Biochemist: What is the target, and where is the site?

Structural biologist: It is the citrate lyase acyl carrier protein from an Asgard group archaeon, or possibly one domain of it. The site lies mainly across its strands, with some loop residues alongside. All structures and binding effects here are predicted by computation, not measured.

Biochemist: The target sequence is MKIKKSAQAGSLESCDILISVEPNKQGSGVEINLDSPAYKQFGQQILEEIKEIVEKMNIQDVKIDAIDKGSLSYTIKARTETALLRASESEEDNE

The starting binder, a nanobody, is QVQLQESGGGLVQPGGSLRLSCAASGTIASINLIGWYRQAPGKERELVASIFKFGNTYYAESVEGRFTISRDNVKNTLYLQMNSLKPEDTAMYYCRDIVSGSWGQGTQVTVSS

Backbone model:
Amino acid sequence: MKIKKSAQAGSLESCDILISVEPNKQGSGVEINLDSPAYKQFGQQILEEIKEIVEKMNIQDVKIDAIDKGSLSYTIKARTETALLRASESEEDNE
Amino acid sequence: QVQLQESGGGLVQPGGSLRLSCAASGTIASINLIGWYRQAPGKERELVASIFKFGNTYYAESVEGRFTISRDNVKNTLYLQMNSLKPEDTAMYYCRDIVSGSWGQGTQVTVSS
Repeated sequence: MKIKKSAQAGSLESCDILISVEPNKQGSGVEINLDSPAYKQFGQQILEEIKEIVEKMNIQDVKIDAIDKGSLSYTIKARTETALLRASESEEDNE
Repeated sequence: QVQLQESGGGLVQPGGSLRLSCAASGTIASINLIGWYRQAPGKERELVASIFKFGNTYYAESVEGRFTISRDNVKNTLYLQMNSLKPEDTAMYYCRDIVSGSWGQGTQVTVSS
């Protein structure tokens, strides 16, 4: 699955996470910028949950901005998957 | 605790252009999501445009194609280039560090013939 455009999912509401994804140059890999009020305690876990979805969807090159407002693991995974699906869709591209 | 100060508002005719500036007291490049809101008379504040740390942008549908958000990390300034202005763009425009919730004081944009 390839990232074709920028997309986002989620919100800045309490207990949610806003995930923004955009293409990265081929070979640049996965870059994640995480902002979380729980960064010190749970930042590594949040990053791994985002990476898990990226790996599950077989995405090689993506930039992700994640702004967490105290979200649960299933919310993190759901928003990440939704943003990546949206970014992989293109009504204008047939390839 | 970033302090934000807007400038560049004014009176302009329909079809004209303005460029708003937002000066930051801290490092603007470290702000994970920053943007412009506007509040028209009798309406709630609405997000107009925003930019993430990696540079991904968002535009409200009503301004897409006409407005451009950008930032200059050297000058430590956020910009909103507003082209093809319409009377409905008349509002107080606010710069906001969206993650921290900090607001600027606002700059008035008035589009009238």

Numbering runs sequentially along each chain, with no antibody scheme. Each variant is compared with the reference, the best design so far. First, does L33D make the binder bind the target better?

Structural biologist: No, it is predicted to bind far worse. The binder's L33, in CDR1, rests against target I67, and with aspartate no reliable complex emerges. A charge is probably costly beside that hydrocarbon side chain.

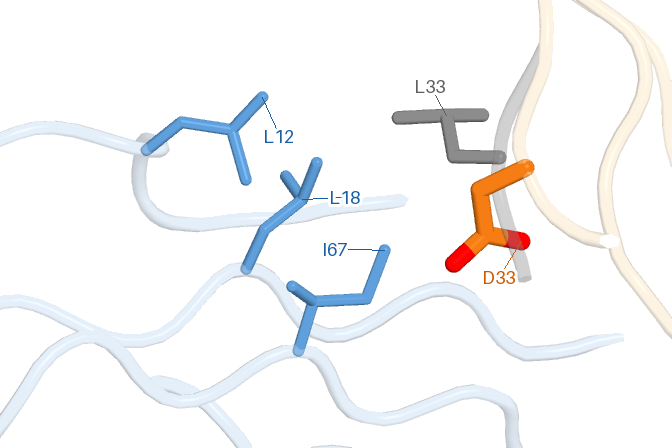
L33D laid onto the earlier pose near target L12, L18 and I67, with the old side chain gray, the new one orange and target residues blue. The close-ups each come from a single predicted structure, whose polar contacts are dashed; the description keeps to bonds found in a majority of the models.

Biochemist: Does K53L compromise recognition of the target?

Structural biologist: Yes, severely, in the prediction. The binder's K53, in CDR2, lies against target N33, while the leucine variant has no dependable pose. Lysine may suit this polar, acidic neighborhood better, although no salt bridge is modelled.

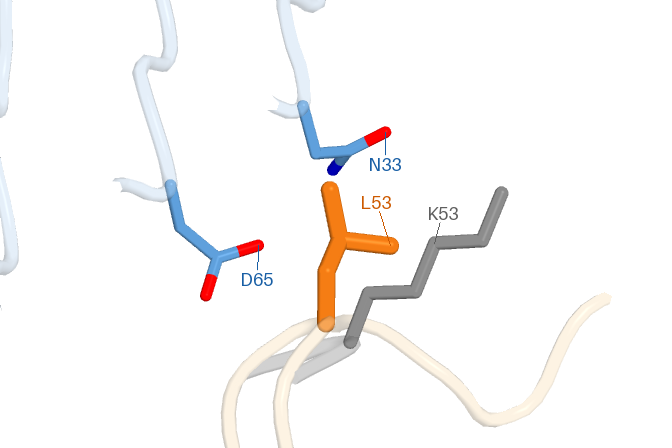
K53L laid onto the earlier pose, with target N33 and D65.

Biochemist: Consider L33I. Does it raise, lower, or preserve binding?

Structural biologist: It lowers predicted binding. Isoleucine still meets target I67, and the binder's V99, in CDR3, adds a contact with target D35. The contacts don't explain the loss; perhaps branching near the backbone fits less well.

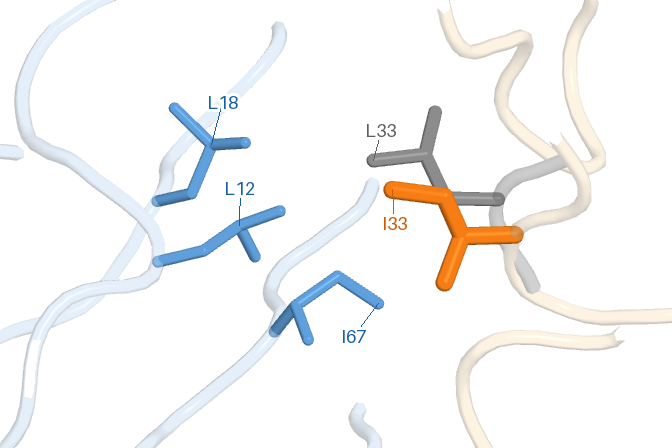
L33I with target L12, L18 and I67.

Biochemist: After I98L, does the binder bind more or less avidly?

Structural biologist: Less avidly, the model suggests. In CDR3, I98 only grazes target L12, whereas leucine settles against it. However, the binder's N56 loses its backbone hydrogen bond to target E22, so the gain here may be paid for elsewhere.

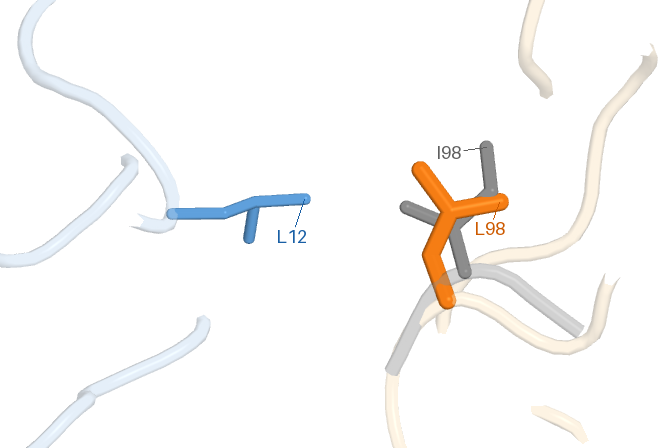
I98L with target L12.

Biochemist: Does F52D improve binding?

Structural biologist: No, predicted binding falls sharply. The binder's F52, in CDR2, covers target L18, S20, D65 and I67. Aspartate yields no credible pose, plausibly because it removes that nonpolar cover and brings a negative charge near target D65.

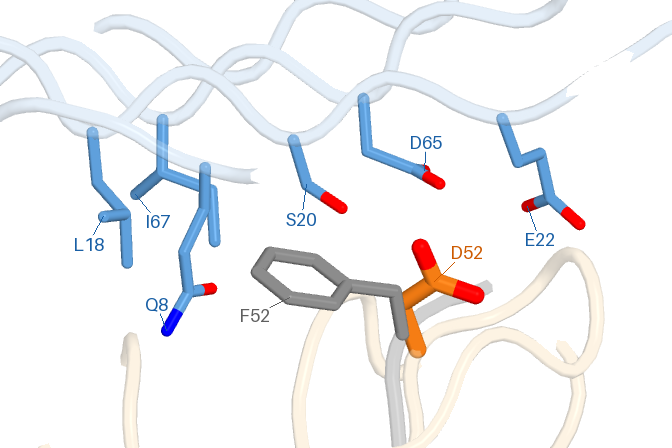
F52D laid onto the earlier pose, with target L18, S20, D65 and I67.

Biochemist: Does N32R compromise recognition?

Structural biologist: Yes, the computed loss is large. In CDR1, the binder's N32 hydrogen-bonds to target N33 and D35 and also nestles against D35. With arginine, the complex cannot be placed with confidence. Its charge might seem ideal for an aspartate, but the spot apparently calls for a short polar group.

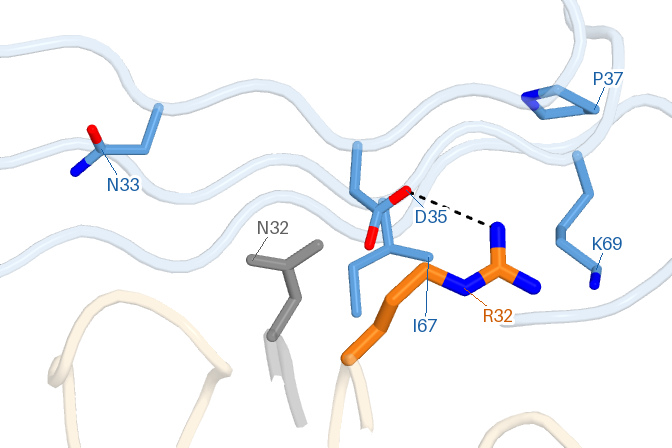
N32R with target N33, D35, I67 and K69.

Biochemist: Consider F52Y. Is binding raised, lowered, or preserved?

Structural biologist: Greatly lowered, according to the prediction. Tyrosine adds only a hydroxyl to the ring that lay over target L18 and I67, yet no trustworthy pose results. There may be no room or bonding partner for that oxygen.

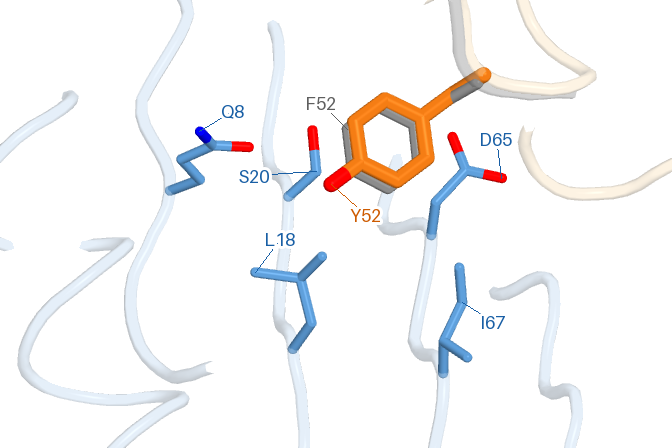
F52Y laid onto the earlier pose, with target L18, S20, D65 and I67.

Biochemist: After L33N, is binding more or less avid?

Structural biologist: Much less avid, as modelled. Asparagine gives up target I67 for a hydrogen bond to target D35, and the binder's N32 loses its hold on target N33 and D35. Binder K53 and N56 gain hydrogen bonds to target D65, and N56 also leans on target S20. These new contacts seem a poor trade for the original CDR1 arrangement.

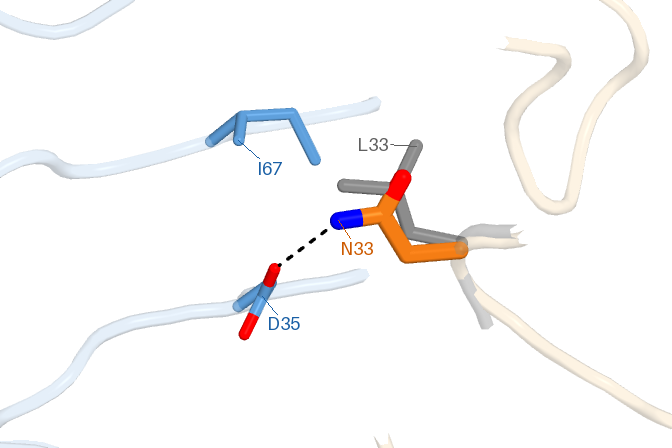
L33N with target D35 and I67, the old binder laid onto the new pose.

Biochemist: Does N56H make it bind better?

Structural biologist: No, predicted binding stays about the same. The binder's N56, in CDR2, hydrogen-bonds to target S6 and S20 and, through a backbone bond, to E22. Histidine simply rests on target S6, which suggests that those bonds are replaceable. The reference keeps asparagine.

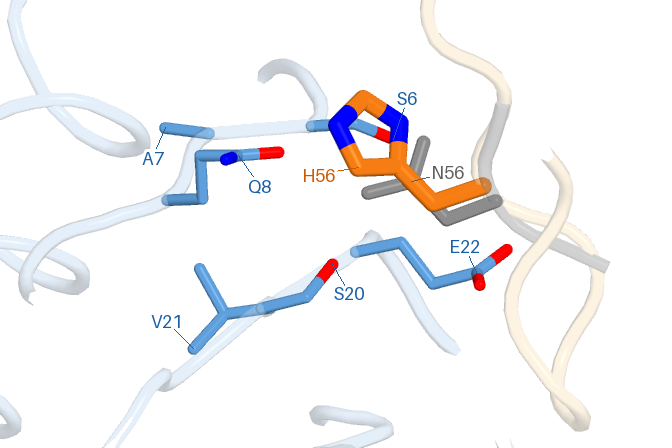
N56H with target S6, S20 and E22.

Biochemist: Does F54N compromise recognition?

Structural biologist: Yes, it is expected to suffer badly. The binder's F54, in CDR2, lies against target E31, I32, N33, K63, I64 and D65, with a backbone hydrogen bond to D65. Asparagine gives no convincing complex, probably because a small amide cannot cover that stretch across the strands.

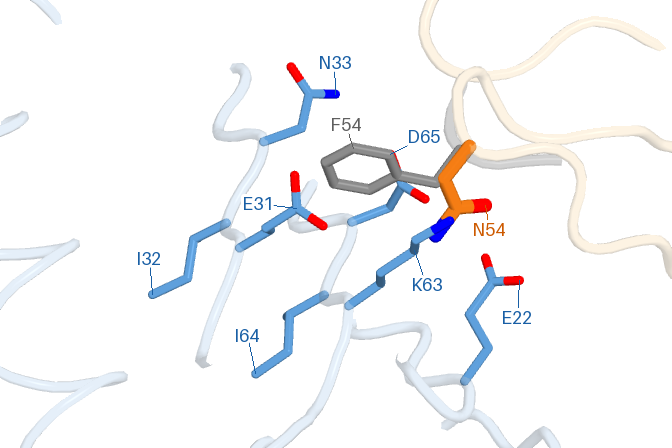
F54N laid onto the earlier pose, with target E31, I32, N33, K63, I64 and D65.

Biochemist: Consider L33Q. What happens to binding?

Structural biologist: It drops steeply in the prediction. Leucine's contact with target I67 gives way to an uncertain pose. Glutamine is neutral and longer than aspartate or asparagine, so polarity looks like the shared problem.

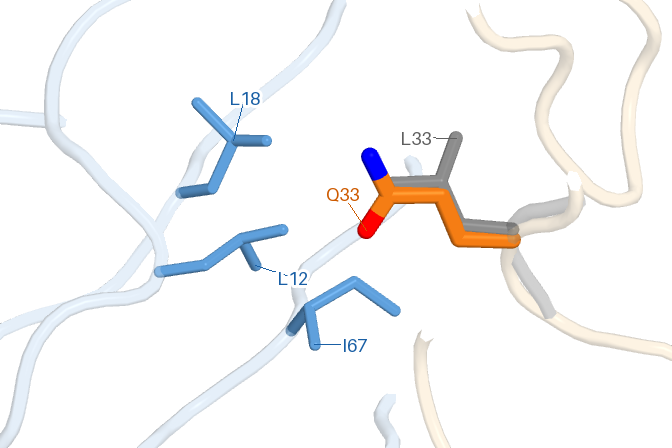
L33Q with target L12, L18 and I67.

Biochemist: After F54P, does it bind more or less avidly?

Structural biologist: Far less avidly, by the model, with no well-defined pose. Proline removes the aromatic ring spanning the target's strands. It also constrains the backbone and lacks an amide hydrogen, which could disrupt the bond to target D65.

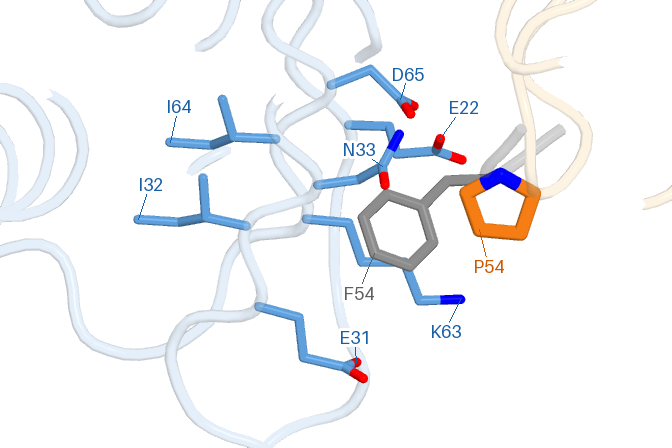
F54P laid onto the earlier pose, with target E31, I32, N33, K63, I64 and D65.

Biochemist: Does N56S strengthen binding?

Structural biologist: Yes, predicted binding goes up, and this variant becomes the reference. Serine keeps the hydrogen bonds to target S6 and S20, although the backbone bond to target E22 disappears, as does binder K53's contact with target N33. Those losses leave the gain unexplained; a compact hydroxyl may simply sit more comfortably by the two target serines.

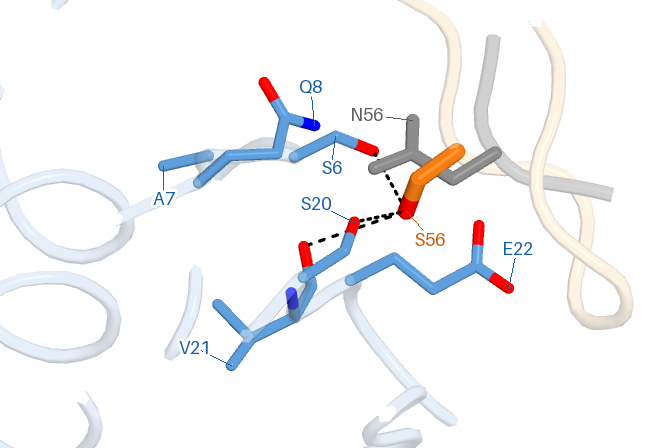
N56S with target S6, S20 and E22.

Biochemist: Does F54I compromise recognition?

Structural biologist: Yes, heavily, in the model. Where phenylalanine reached from target E31 to D65, isoleucine supports no reliable pose. Being hydrophobic is apparently not enough, and the breadth of a flat ring probably matters.

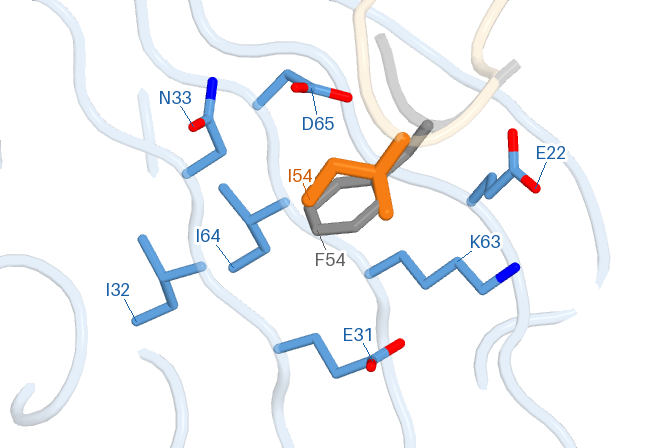
F54I with target E31, I32, N33, K63, I64 and D65.

Biochemist: Consider F54Y. Does it raise, lower, or preserve binding?

Structural biologist: It lowers computed binding, though less drastically than isoleucine. Tyrosine retains all of phenylalanine's target contacts, including the backbone bond to D65, so they don't account for the decline. Partly burying the hydroxyl could carry a cost.

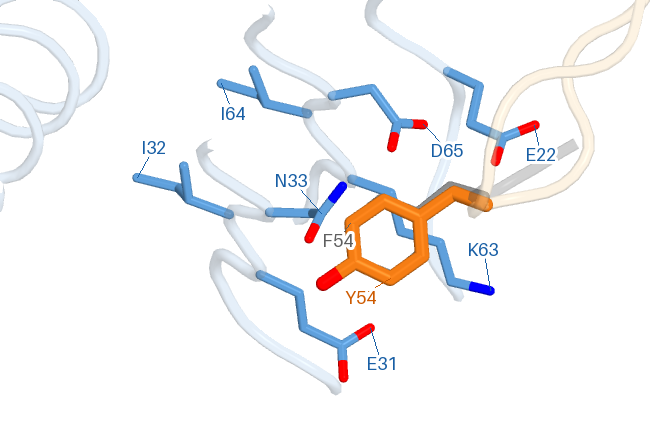
F54Y with target E31, I32, N33, K63, I64 and D65.

Biochemist: After S56R, is the binder more or less avid?

Structural biologist: Much less, it is predicted. Serine bonded to target S6 and S20, while arginine leaves the pose unresolved. Since histidine was tolerated, the trouble may be arginine's length or full charge, despite the acidic target E22 nearby.

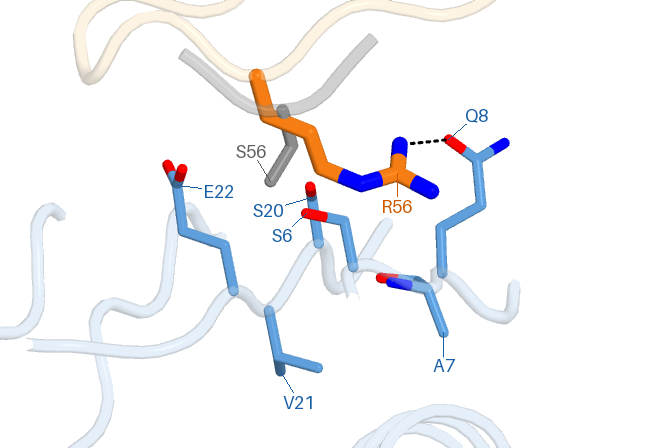
S56R with target S6, S20 and E22.

Biochemist: Does Y58V make the binder bind better?

Structural biologist: Yes, predicted binding rises greatly, and this becomes the reference, with S56 retained. The binder's Y58, in CDR2, had no consistent target contact, but valine fits against target Q8. Binder K53 regains target N33, and binder S56 trades its bond to target S6 for backbone and side-chain bonds to target E22. Removing the bulky ring may let CDR2 seat better.

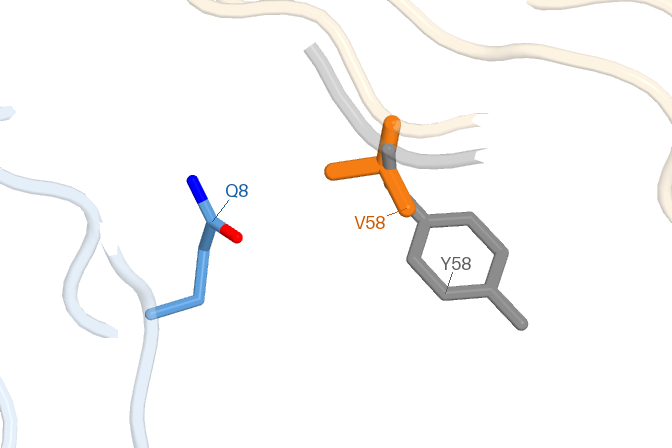
Y58V with target Q8.

Biochemist: Does F54A compromise recognition?

Structural biologist: Yes, the predicted damage is severe. Alanine keeps the backbone bond to target D65 but otherwise touches only target K63, and the binder's N32 loses its bond to target N33. The backbone bond seems unable to make up for the missing ring.

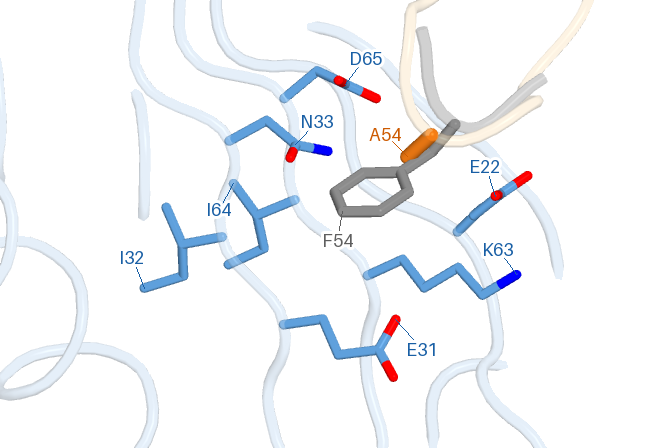
F54A with target E31, I32, N33, K63, I64 and D65.

Biochemist: Consider F54R. Is binding raised, lowered, or preserved?

Structural biologist: Lowered a great deal, as computed, and no dependable complex forms. Target E31 and D65 might attract arginine, but a flexible, charged chain presumably cannot reproduce the ring's fit, and target K63 could repel it.

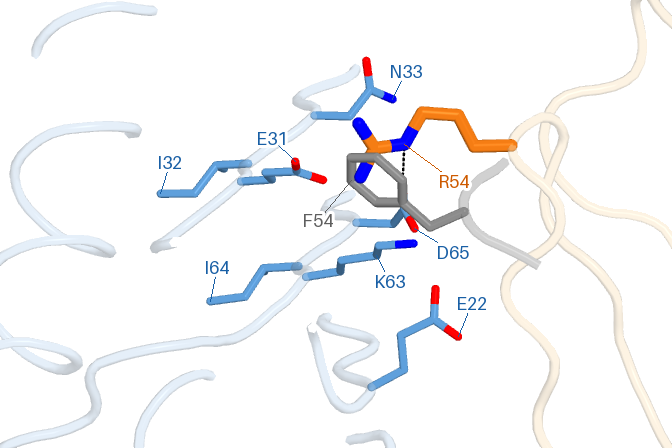
F54R with target E31, I32, N33, K63, I64 and D65.

Biochemist: Which design is best overall?

Structural biologist: The one carrying the replacements N56S and Y58V. It is predicted to bind far better than the starting nanobody, with a confidently modelled interface. Its sequence is QVQLQESGGGLVQPGGSLRLSCAASGTIASINLIGWYRQAPGKERELVASIFKFGSTVYAESVEGRFTISRDNVKNTLYLQMNSLKPEDTAMYYCRDIVSGSWGQGTQVTVSS

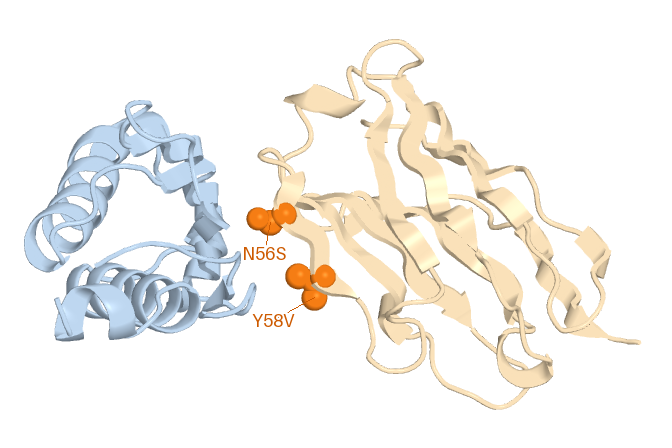
The whole final complex, with the target pale blue, the binder pale orange and the side chains changed by N56S and Y58V as orange spheres.

Biochemist: So what does this target want from a binder?

Structural biologist: The predictions favor an interface centered on two CDR2 phenylalanines. Binder F52 covers target Q8, L18, S20, D65 and I67, while binder F54 spans target E31 to N33 and K63 to D65. Even tyrosine is disfavored at both.

In CDR1, they favor the binder's short, polar N32 for bonding to target N33 and D35, and its nonpolar L33 against target I67, which binder V99 also touches. Binder K53 and I98 fare better than leucine in either place. Further along CDR2, they favor compact side chains: serine at 56, bonded to target E22 in the final model, and valine at 58 against target Q8.

They argue against polar replacements at binder position 33, losing the ring at 52 or 54, and arginine at 32, 54 or 56, however inviting the target's acidic residues look.